The surface that the binder covers on its target, a VOC family protein from Flavobacteriaceae, is a patchwork of strands, helical turns and loops in which aromatic and aliphatic side chains lie among charged ones. The binder is an 88-residue minibinder. All structures and binding outcomes described here are computed, and no affinity measurement supports them.

The target sequence, possibly one domain of a larger protein, is: MLIKEITLFTNNILRQKEFYRHILDFELVFDSADKIAFNSGDSVLSFQYKEAVKPSHLAFNIPSNKIEGALQWLQRRVEILPDGDNLIIDFKNWNAKAIYFYDADKNIMEFIARKDLGLNSRVNFSSASVLSISEIGIATTNIEAIYNQINAIKAIPVFDGNFQRFCAVGNDMGLFILINKTAKKWFPTREEAFTSEFIIKGDYNFSFINGEIKEIS

The starting binder sequence is: MRRRKSRAERRLDRVRAKLERLLARLSGDSPEGARLRADVERFIGLLLRQARKVRYPDAPRKDGGSSPEEKLAQAAVVIARARAHLRR

Co-folded model of the target and the binder:
């Protein structure tokens, strides 16, 4: 599925602005007291002010051939979250390699290079190399109920997993990552998964707030 | 050093190969044909990812595990639908 925009929530607009603008060198495309937005290739990542927020997971697609360049680029800017001794995590069943880090709000961020997309770059990696938003996390107590609601808006296939613990739905361009927060924690930190909130635009147009999906536009 | 394929991996690869051959024969010219092509392509991807889970049992996964038998049963339904469509 194609993700044109994700809006996450923050209780500190300035802190997130400084992180994405100056640490990650993302292009600021909207700037106000209660909302900011950054270009993320074919997607936009936005943050809207909200007093009570919980951390989420979001991934960016990077060129299929640029995981090593992305690691070198990220290491100069952020602490990399390892899995054991590995800074690059090789998800062989997805034919994908990924690098994880925190943003300023402790959201678990990811750059993922998916070889099955076959989207290569000939230039050195930079923030301009980000292709789109790849993944958005949904922590819930009932994966099947959430899947059925998304699928009723627009049919979406299971990519991997099942309704017990973990279910990725969509395709290599964009996935909802559904986890049962009572049975599974976020990879790779093993941190507790909270029911975070977001607004999505693109192939899907809905809000996920207070554990509820509400279709918009 | 090349690993030998397990029985489960061989089954998944054989069913995926059947789906690939069916995809090459399916036309997308009708709405039914186009939906069937999309289902076949989806199951080619699902079986490939499941076979990789069997091949690399110690590799990190976001999902924590799954069963090939469910995917094989679902793929058999899609194969039957594709074959019925091609007989028209």
């Amino acid at each position: 599925m194609l993700i044109k925009e994700i809006t996450l929530f923050t209780n500190n607009i300035l802190r997130q602005k400084e992180f994405y603008r100056h640490i990650l060198d993302f292009e600021l495309v909207f700037d106000s007291a209660d909302k900011i937005a950054f270009n993320s290739g074919d997607s936009v990542l936005s943050f809207q002010y909200k007093e009570a927020v919980k951390p989420s997971h979001l991934a960016f697609n990077i060129p299929s051939n640029k995981i090593e360049g992305a690691l070198q680029w990220l290491q100069r800017r952020v602490e990399i979250l390892p899995d054991g001794d590995n800074l690059i995590i090789d998800f062989k069943n997805w034919n994908a390699k990924a690098i994880y880090f925190y943003d300023a709000d402790k959201n678990i961020m990811e750059f993922i290079a998916r070889k099955d997309l076959g989207l290569n770059s000939r230039v050195n990696f930079s923030s301009a190399s980000v292709l789109s938003i790849s993944e958005i996390g949904i922590a819930t107590t009932n994966i099947e109920a959430i899947y059925n609601q998304i699928n009723a808006i627009k049919a979406i296939p299971v990519f991997d997993g099942n309704f017990q613990r973990f279910c990725a739905v969509g395709n290599d361009m964009g996935l909802f990552i559904l986890i049962n927060k009572t049975a599974k924690k976020w990879f790779p930190t093993r941190e507790e998964a909270f029911t975070s909130e977001f607004i999505i635009k693109g192939d899907y147009n809905f809000s996920f707030i207070n554990g509820e999906i509400k279709e918009i536009s | 050093m090349r690993r030998r394929k397990s029985r489960a991996e061989r089954r998944l690869d054989r069913v995926r190969a059947k789906l690939e051959r069916l995809l090459a024969r399916l036309s997308g010219d009708s709405p039914e044909g186009a939906r069937l092509r999309a289902d076949v392509e989806r199951f080619i991807g699902l079986l490939l990812r499941q076979a990789r889970k069997v091949r690399y049992p110690d590799a990190p996964r976001k999902d924590g595990g799954s069963s090939p038998e469910e995917k094989l049963a679902q793929a058999a339904v899609v194969i039957a639908r594709a074959r019925a469509h091609l007989r028209r």

The starting binder lays its second helix across the target's Pro157 to Asp160 and Lys92 to Asn95, and the following loop reaches toward Phe91 and Phe166. Each step mutates the template, meaning the best design so far, and is judged against it.

The first step puts aspartate in place of the binder's loop residue Arg61, and the short version is likely no change in binding. The arginine rests against the target's Asn93, whereas the aspartate gives up that contact and sits near the like-charged Asp160. Small gains elsewhere, at the target's Val158 and Asp90, may offset this. The template is unchanged.

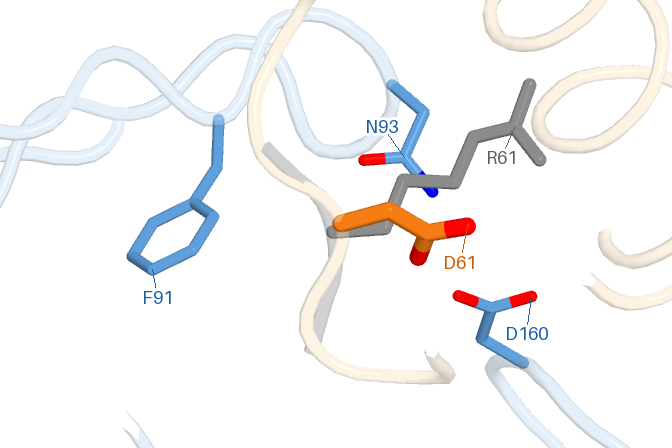
Aspartate in place of Arg61, with the old side chain in gray, the new one in orange and the target's Phe91, Asn93 and Asp160 in blue. Each close-up shows one of several predicted models, with close polar atoms joined by dashes; the text goes by what most predictions agree on, which may be fewer bonds.

If we introduce lysine in place of Pro60 and histidine in place of Arg61, the prediction is looser binding. In the template, Pro60 lies against the target's Ile89 and Phe91, while the variant has no reliably modelled position. Losing a rigid, nonpolar ring is a plausible cause, though the two mutations cannot be separated. Neither is kept.

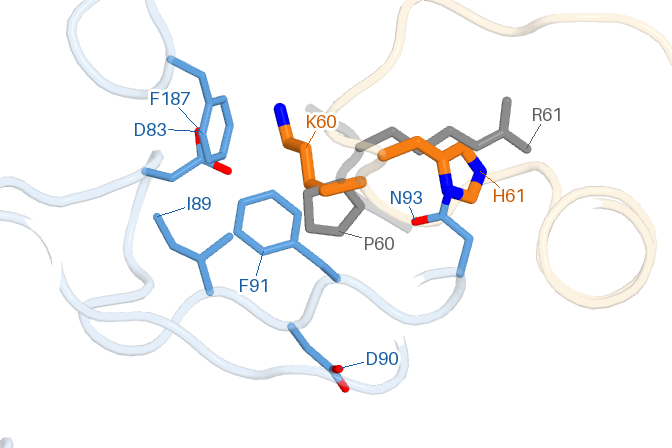
Lysine in place of Pro60 and histidine in place of Arg61, near the target's Ile89, Asp90, Phe91 and Asn93.

Versus the template, a design with leucine in place of Ala59 and glutamine in place of Arg61 is predicted to bind far worse. The small loop residue Ala59 normally touches the target's Lys92, beside the contact of Arg61 with Asn93. Leucine may be too bulky there, but the variant cannot be placed with confidence, and this pair alone does not show which mutation matters. Both are dropped.

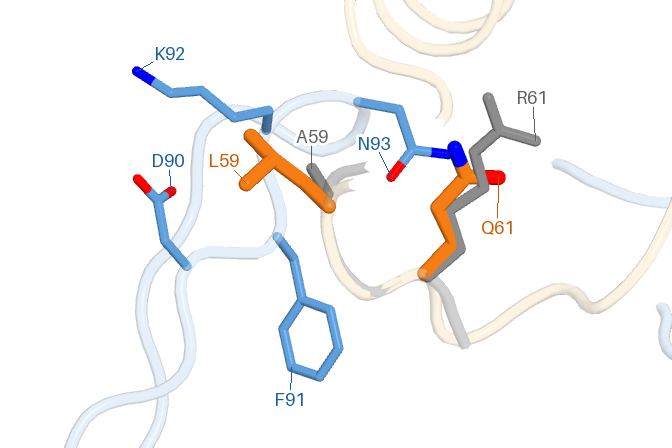
Leucine in place of Ala59 and glutamine in place of Arg61, beside the target's Phe91, Lys92 and Asn93.

Against the template, glutamine in place of Arg61 on its own likely ties on binding. The glutamine only grazes the target's Phe91 and Asn93, so the arginine's closer contact appears dispensable. This points to Leu59 as the likely source of the preceding loss. The template retains Arg61.

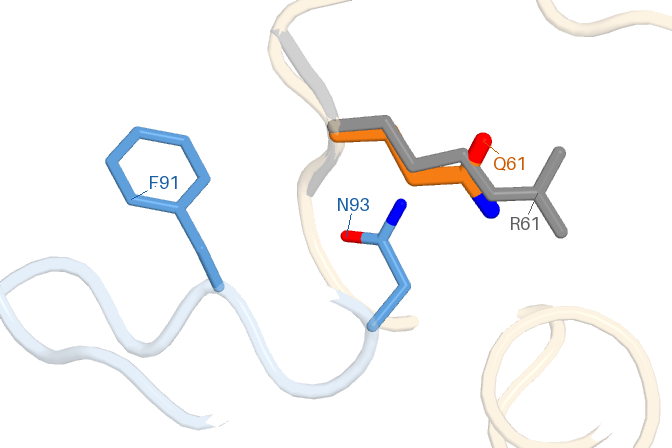
Glutamine in place of Arg61, with the target's Phe91 and Asn93.

For glutamate in place of Arg52 with arginine in place of Lys53, both in the second helix, the short version is likely far worse binding. In the template, Arg52 forms a salt bridge with the target's Asp116 and lies along Lys92, Asn93 and Asn95, while Lys53 pairs with Asp160. No dependable arrangement emerges for the variant, but glutamate would be expected to face repulsion from Asp116. The pair is discarded.

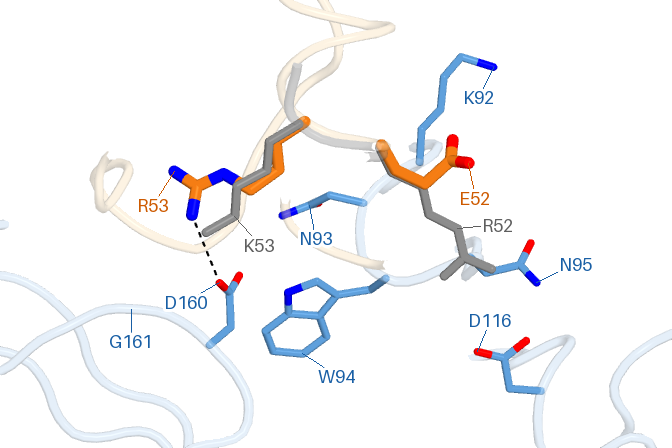
Glutamate in place of Arg52 and arginine in place of Lys53, with the target's Asn93, Asp116 and Asp160.

If we combine glutamate in place of Arg52 with histidine in place of Lys53, we can expect much looser binding. The variant's placement is again uncertain. Histidine is shorter than lysine and mostly neutral, so the salt bridges to the target's Asp116 and Asp160 could both be lost. The shared glutamate is the natural suspect, although it is never tested alone. The template stands.

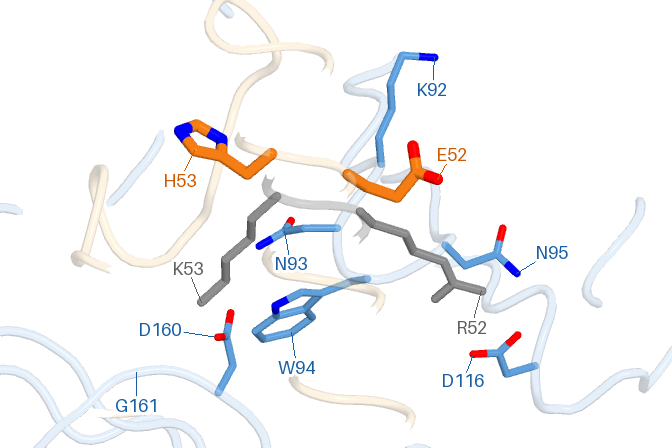
Glutamate in place of Arg52 and histidine in place of Lys53, with the target's Asn93, Asp116 and Asp160.

Versus the template, valine in place of Arg52 is predicted to bind worse. Although the modelled complex is too uncertain to inspect, valine can neither pair with the target's Asp116 nor stretch along Lys92 and Asn93. Together with the glutamate variants, this suggests that the position needs length and positive charge. Arg52 stays.

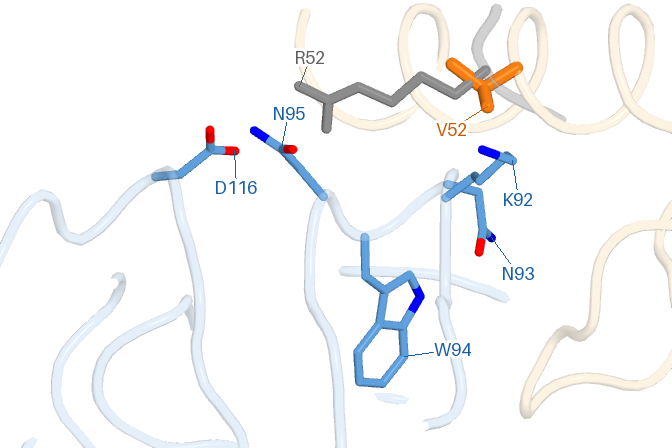
Valine in place of Arg52, near the target's Lys92, Asn93, Asn95 and Asp116.

Against the template, tryptophans in place of both Lys62 and Asp63 likely lose on binding by a wide margin. From the binder's loop, Lys62 runs past the target's Phe91, Trp94 and Phe166, hydrogen bonds to Tyr100 and forms salt bridges with Glu110 and Glu135. Asp63 touches Phe166 and lies close to Asp160. The variant finds no convincing fit, perhaps because the large rings crowd the site and leave the glutamates without a positive partner. Neither mutation is retained.

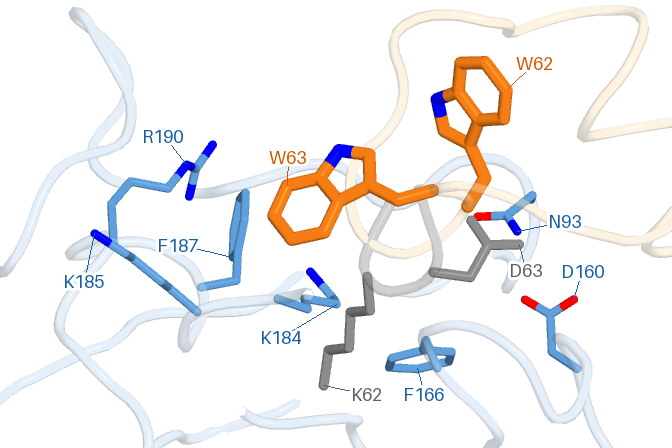
Tryptophans in place of Lys62 and Asp63, laid onto the earlier design's pose near the target's Asp160, Phe166, Lys184 and Phe187.

The short version for phenylalanine in place of Ala38 with arginine in place of Lys62 is likely far better binding. Ala38, in the second helix, has no lasting contact with the target, whereas phenylalanine reaches the nonpolar Ala155, Ile156 and Pro157. Arg62 preserves the aromatic contacts and the salt bridges to Glu110 and Glu135. Its side chain hydrogen bonds to the target's His57, in place of Tyr100, and its backbone to Lys184. Added nonpolar burial and a broader charged group could each contribute, so neither takes sole credit. Both enter the template.

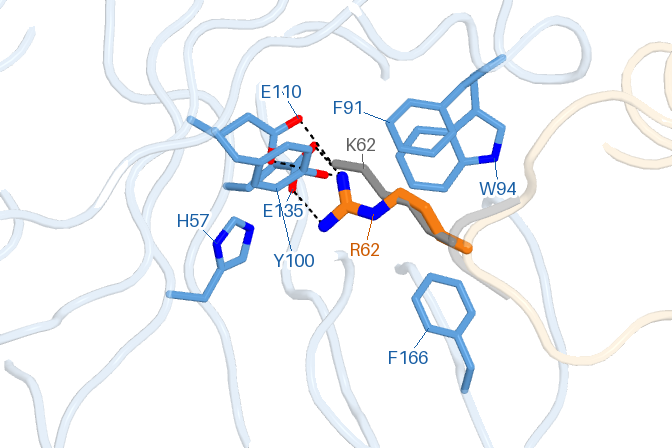
Arginine in place of Lys62, among the target's His57, Phe91, Trp94, Tyr100, Glu110, Glu135 and Phe166.

If we introduce glutamine in place of Tyr56 and serine in place of Arg61, the forecast is much looser binding. The loop residue Tyr56 leans on the target's Lys92 in the template, and the variant has no trustworthy placement. Since position 61 tolerates aspartate and glutamine, loss of the aromatic ring is the likelier explanation, though serine is untested alone. Both mutations are set aside.

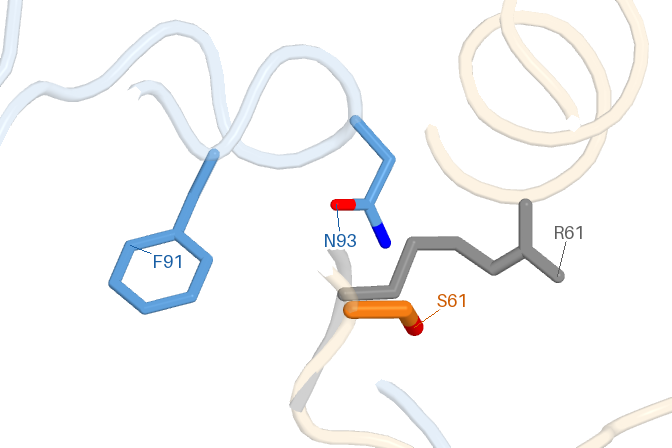
Serine in place of Arg61, with the target's Phe91 and Asn93.

Versus the template, tyrosine in place of Arg42, in the second helix, is predicted to bind worse. The arginine contacts the target's Pro157, and the tyrosine touches both Pro157 and Val158. Elsewhere the binder's Leu46 loses Val158, while its Asp63 gains Gly161. These exchanges do not clearly explain the decline, and Arg42 remains.

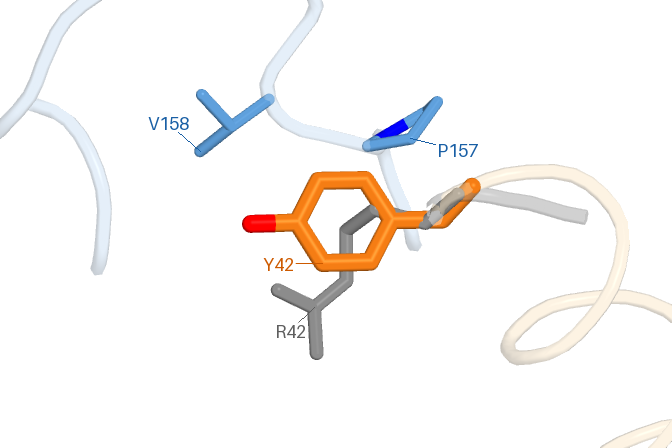
Tyrosine in place of Arg42, against the target's Pro157 and Val158.

Against the template, aspartate in place of Leu46 with glutamate in place of Pro60 likely loses heavily on binding. Leu46, in the second helix, meets the target's Val158, and Pro60 covers Ile89, Asp90 and Phe91. The variant's position is unresolved, but both mutations bring negative charge to largely nonpolar contacts, and Glu60 could also repel Asp90. Either may be responsible, and neither goes forward.

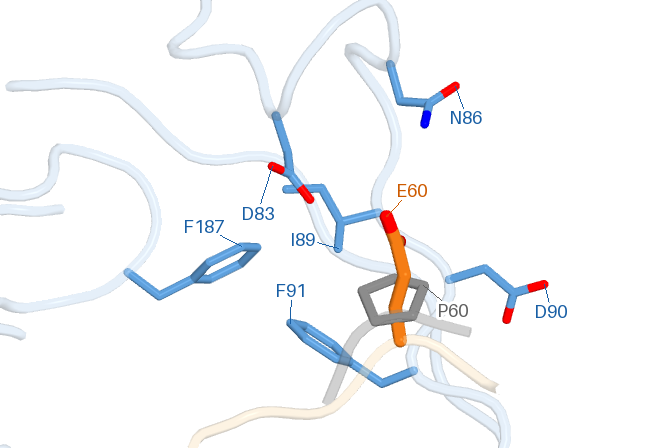
Glutamate in place of Pro60, near the target's Ile89, Asp90 and Phe91.

For aspartate in place of Gly64, the short version is likely better binding. This loop glycine makes no persistent contact, while the aspartate lies against the target's Arg165 and forms salt bridges with it and Lys184. The gain probably comes from supplying a negative partner to this positive patch. Asp64 joins the template.

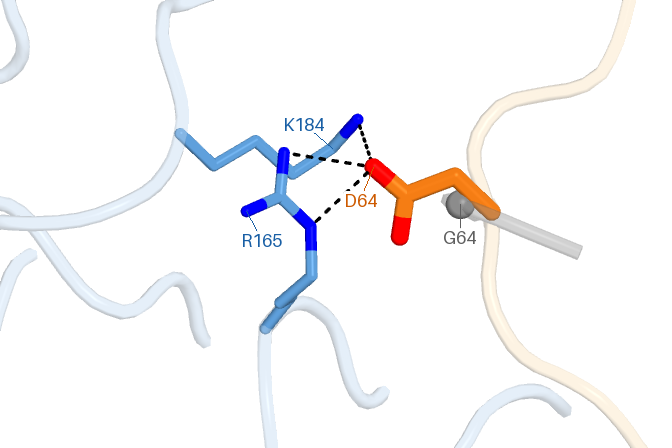
Aspartate in place of Gly64, with the target's Arg165 and Lys184.

If we introduce glycine in place of Ala59, the model anticipates much looser binding. Glycine lacks the methyl group that touches the target's Lys92 and may make the loop too flexible, although no reliable complex is available to check this. With the earlier leucine result, it suggests a narrow tolerance for size here. Ala59 is kept.

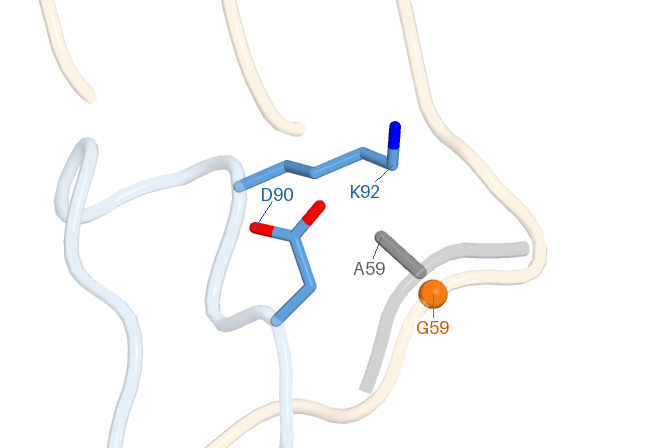
Glycine in place of Ala59, beside the target's Asp90 and Lys92.

Versus the template, a design with proline in place of Lys5 and tyrosine in place of Lys71 is predicted to bind better. Position 5, in a loop, has no sustained target contact before or after. In the third helix, Lys71 only brushes the target's Gly161, whereas tyrosine hydrogen bonds to its backbone. The binder's Ser66 also gains contact with Gly161, its Glu70 hydrogen bonds to Asn162 and its Leu46 meets Phe159, while its Arg61 leaves Asn93. Tyrosine offers the more direct explanation, but an indirect effect of proline cannot be excluded. Both are adopted.

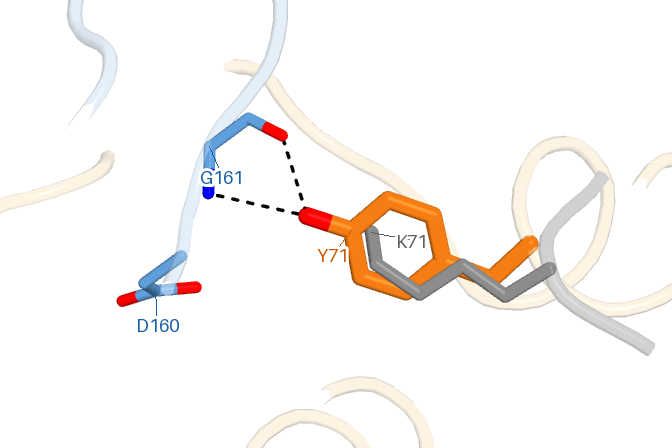
Tyrosine in place of Lys71, with the target's Asp160 and Gly161.

This design is the best overall, carrying Pro5, Phe38, Arg62, Asp64 and Tyr71. It has a confidently modelled interface and is predicted to bind far better than the starting binder.

Its sequence is: MRRRPSRAERRLDRVRAKLERLLARLSGDSPEGARLRFDVERFIGLLLRQARKVRYPDAPRRDDGSSPEEYLAQAAVVIARARAHLRR

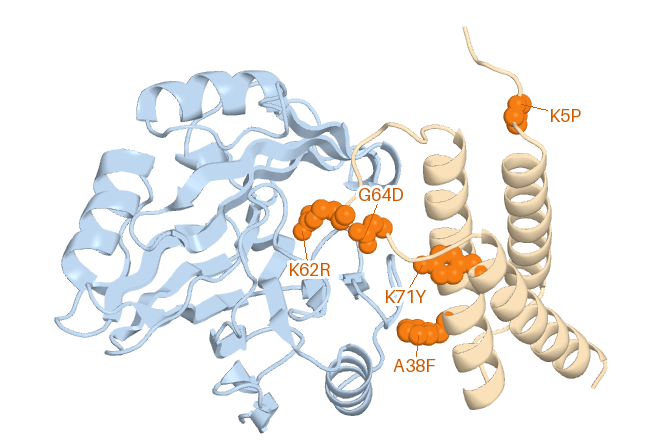
The whole final complex, with the target in pale blue, the binder in pale orange and the side chains that differ from the start as orange spheres.

For this target, the predictions favor a binder that pairs nonpolar packing with well-placed charges. Along the target's Ala155 to Phe159, the best design presents an aromatic ring at position 38, leucine at 46 and arginines at 42 and 49, with Arg49 hydrogen bonding to the backbone of Phe159. Long, positive side chains are favored at 52 and 53, facing the target's Asp116 and Asp160, and at 62, where arginine passes aromatic residues to reach Glu110 and Glu135. Position 64 suits an acid that pairs with the target's Arg165 and Lys184, and tyrosine at 71 can reach the backbone of Gly161.

In the loop over the target's Ile89 to Lys92, the predictions favor retaining Tyr56, Ala59 and Pro60, while position 61 appears comparatively tolerant. They argue against removing the positive charge at 52, enlarging or shrinking Ala59, and placing tyrosine at 42. On the weaker evidence of paired mutations, they also disfavor charged residues at 46 and 60 and bulky rings at 62 and 63.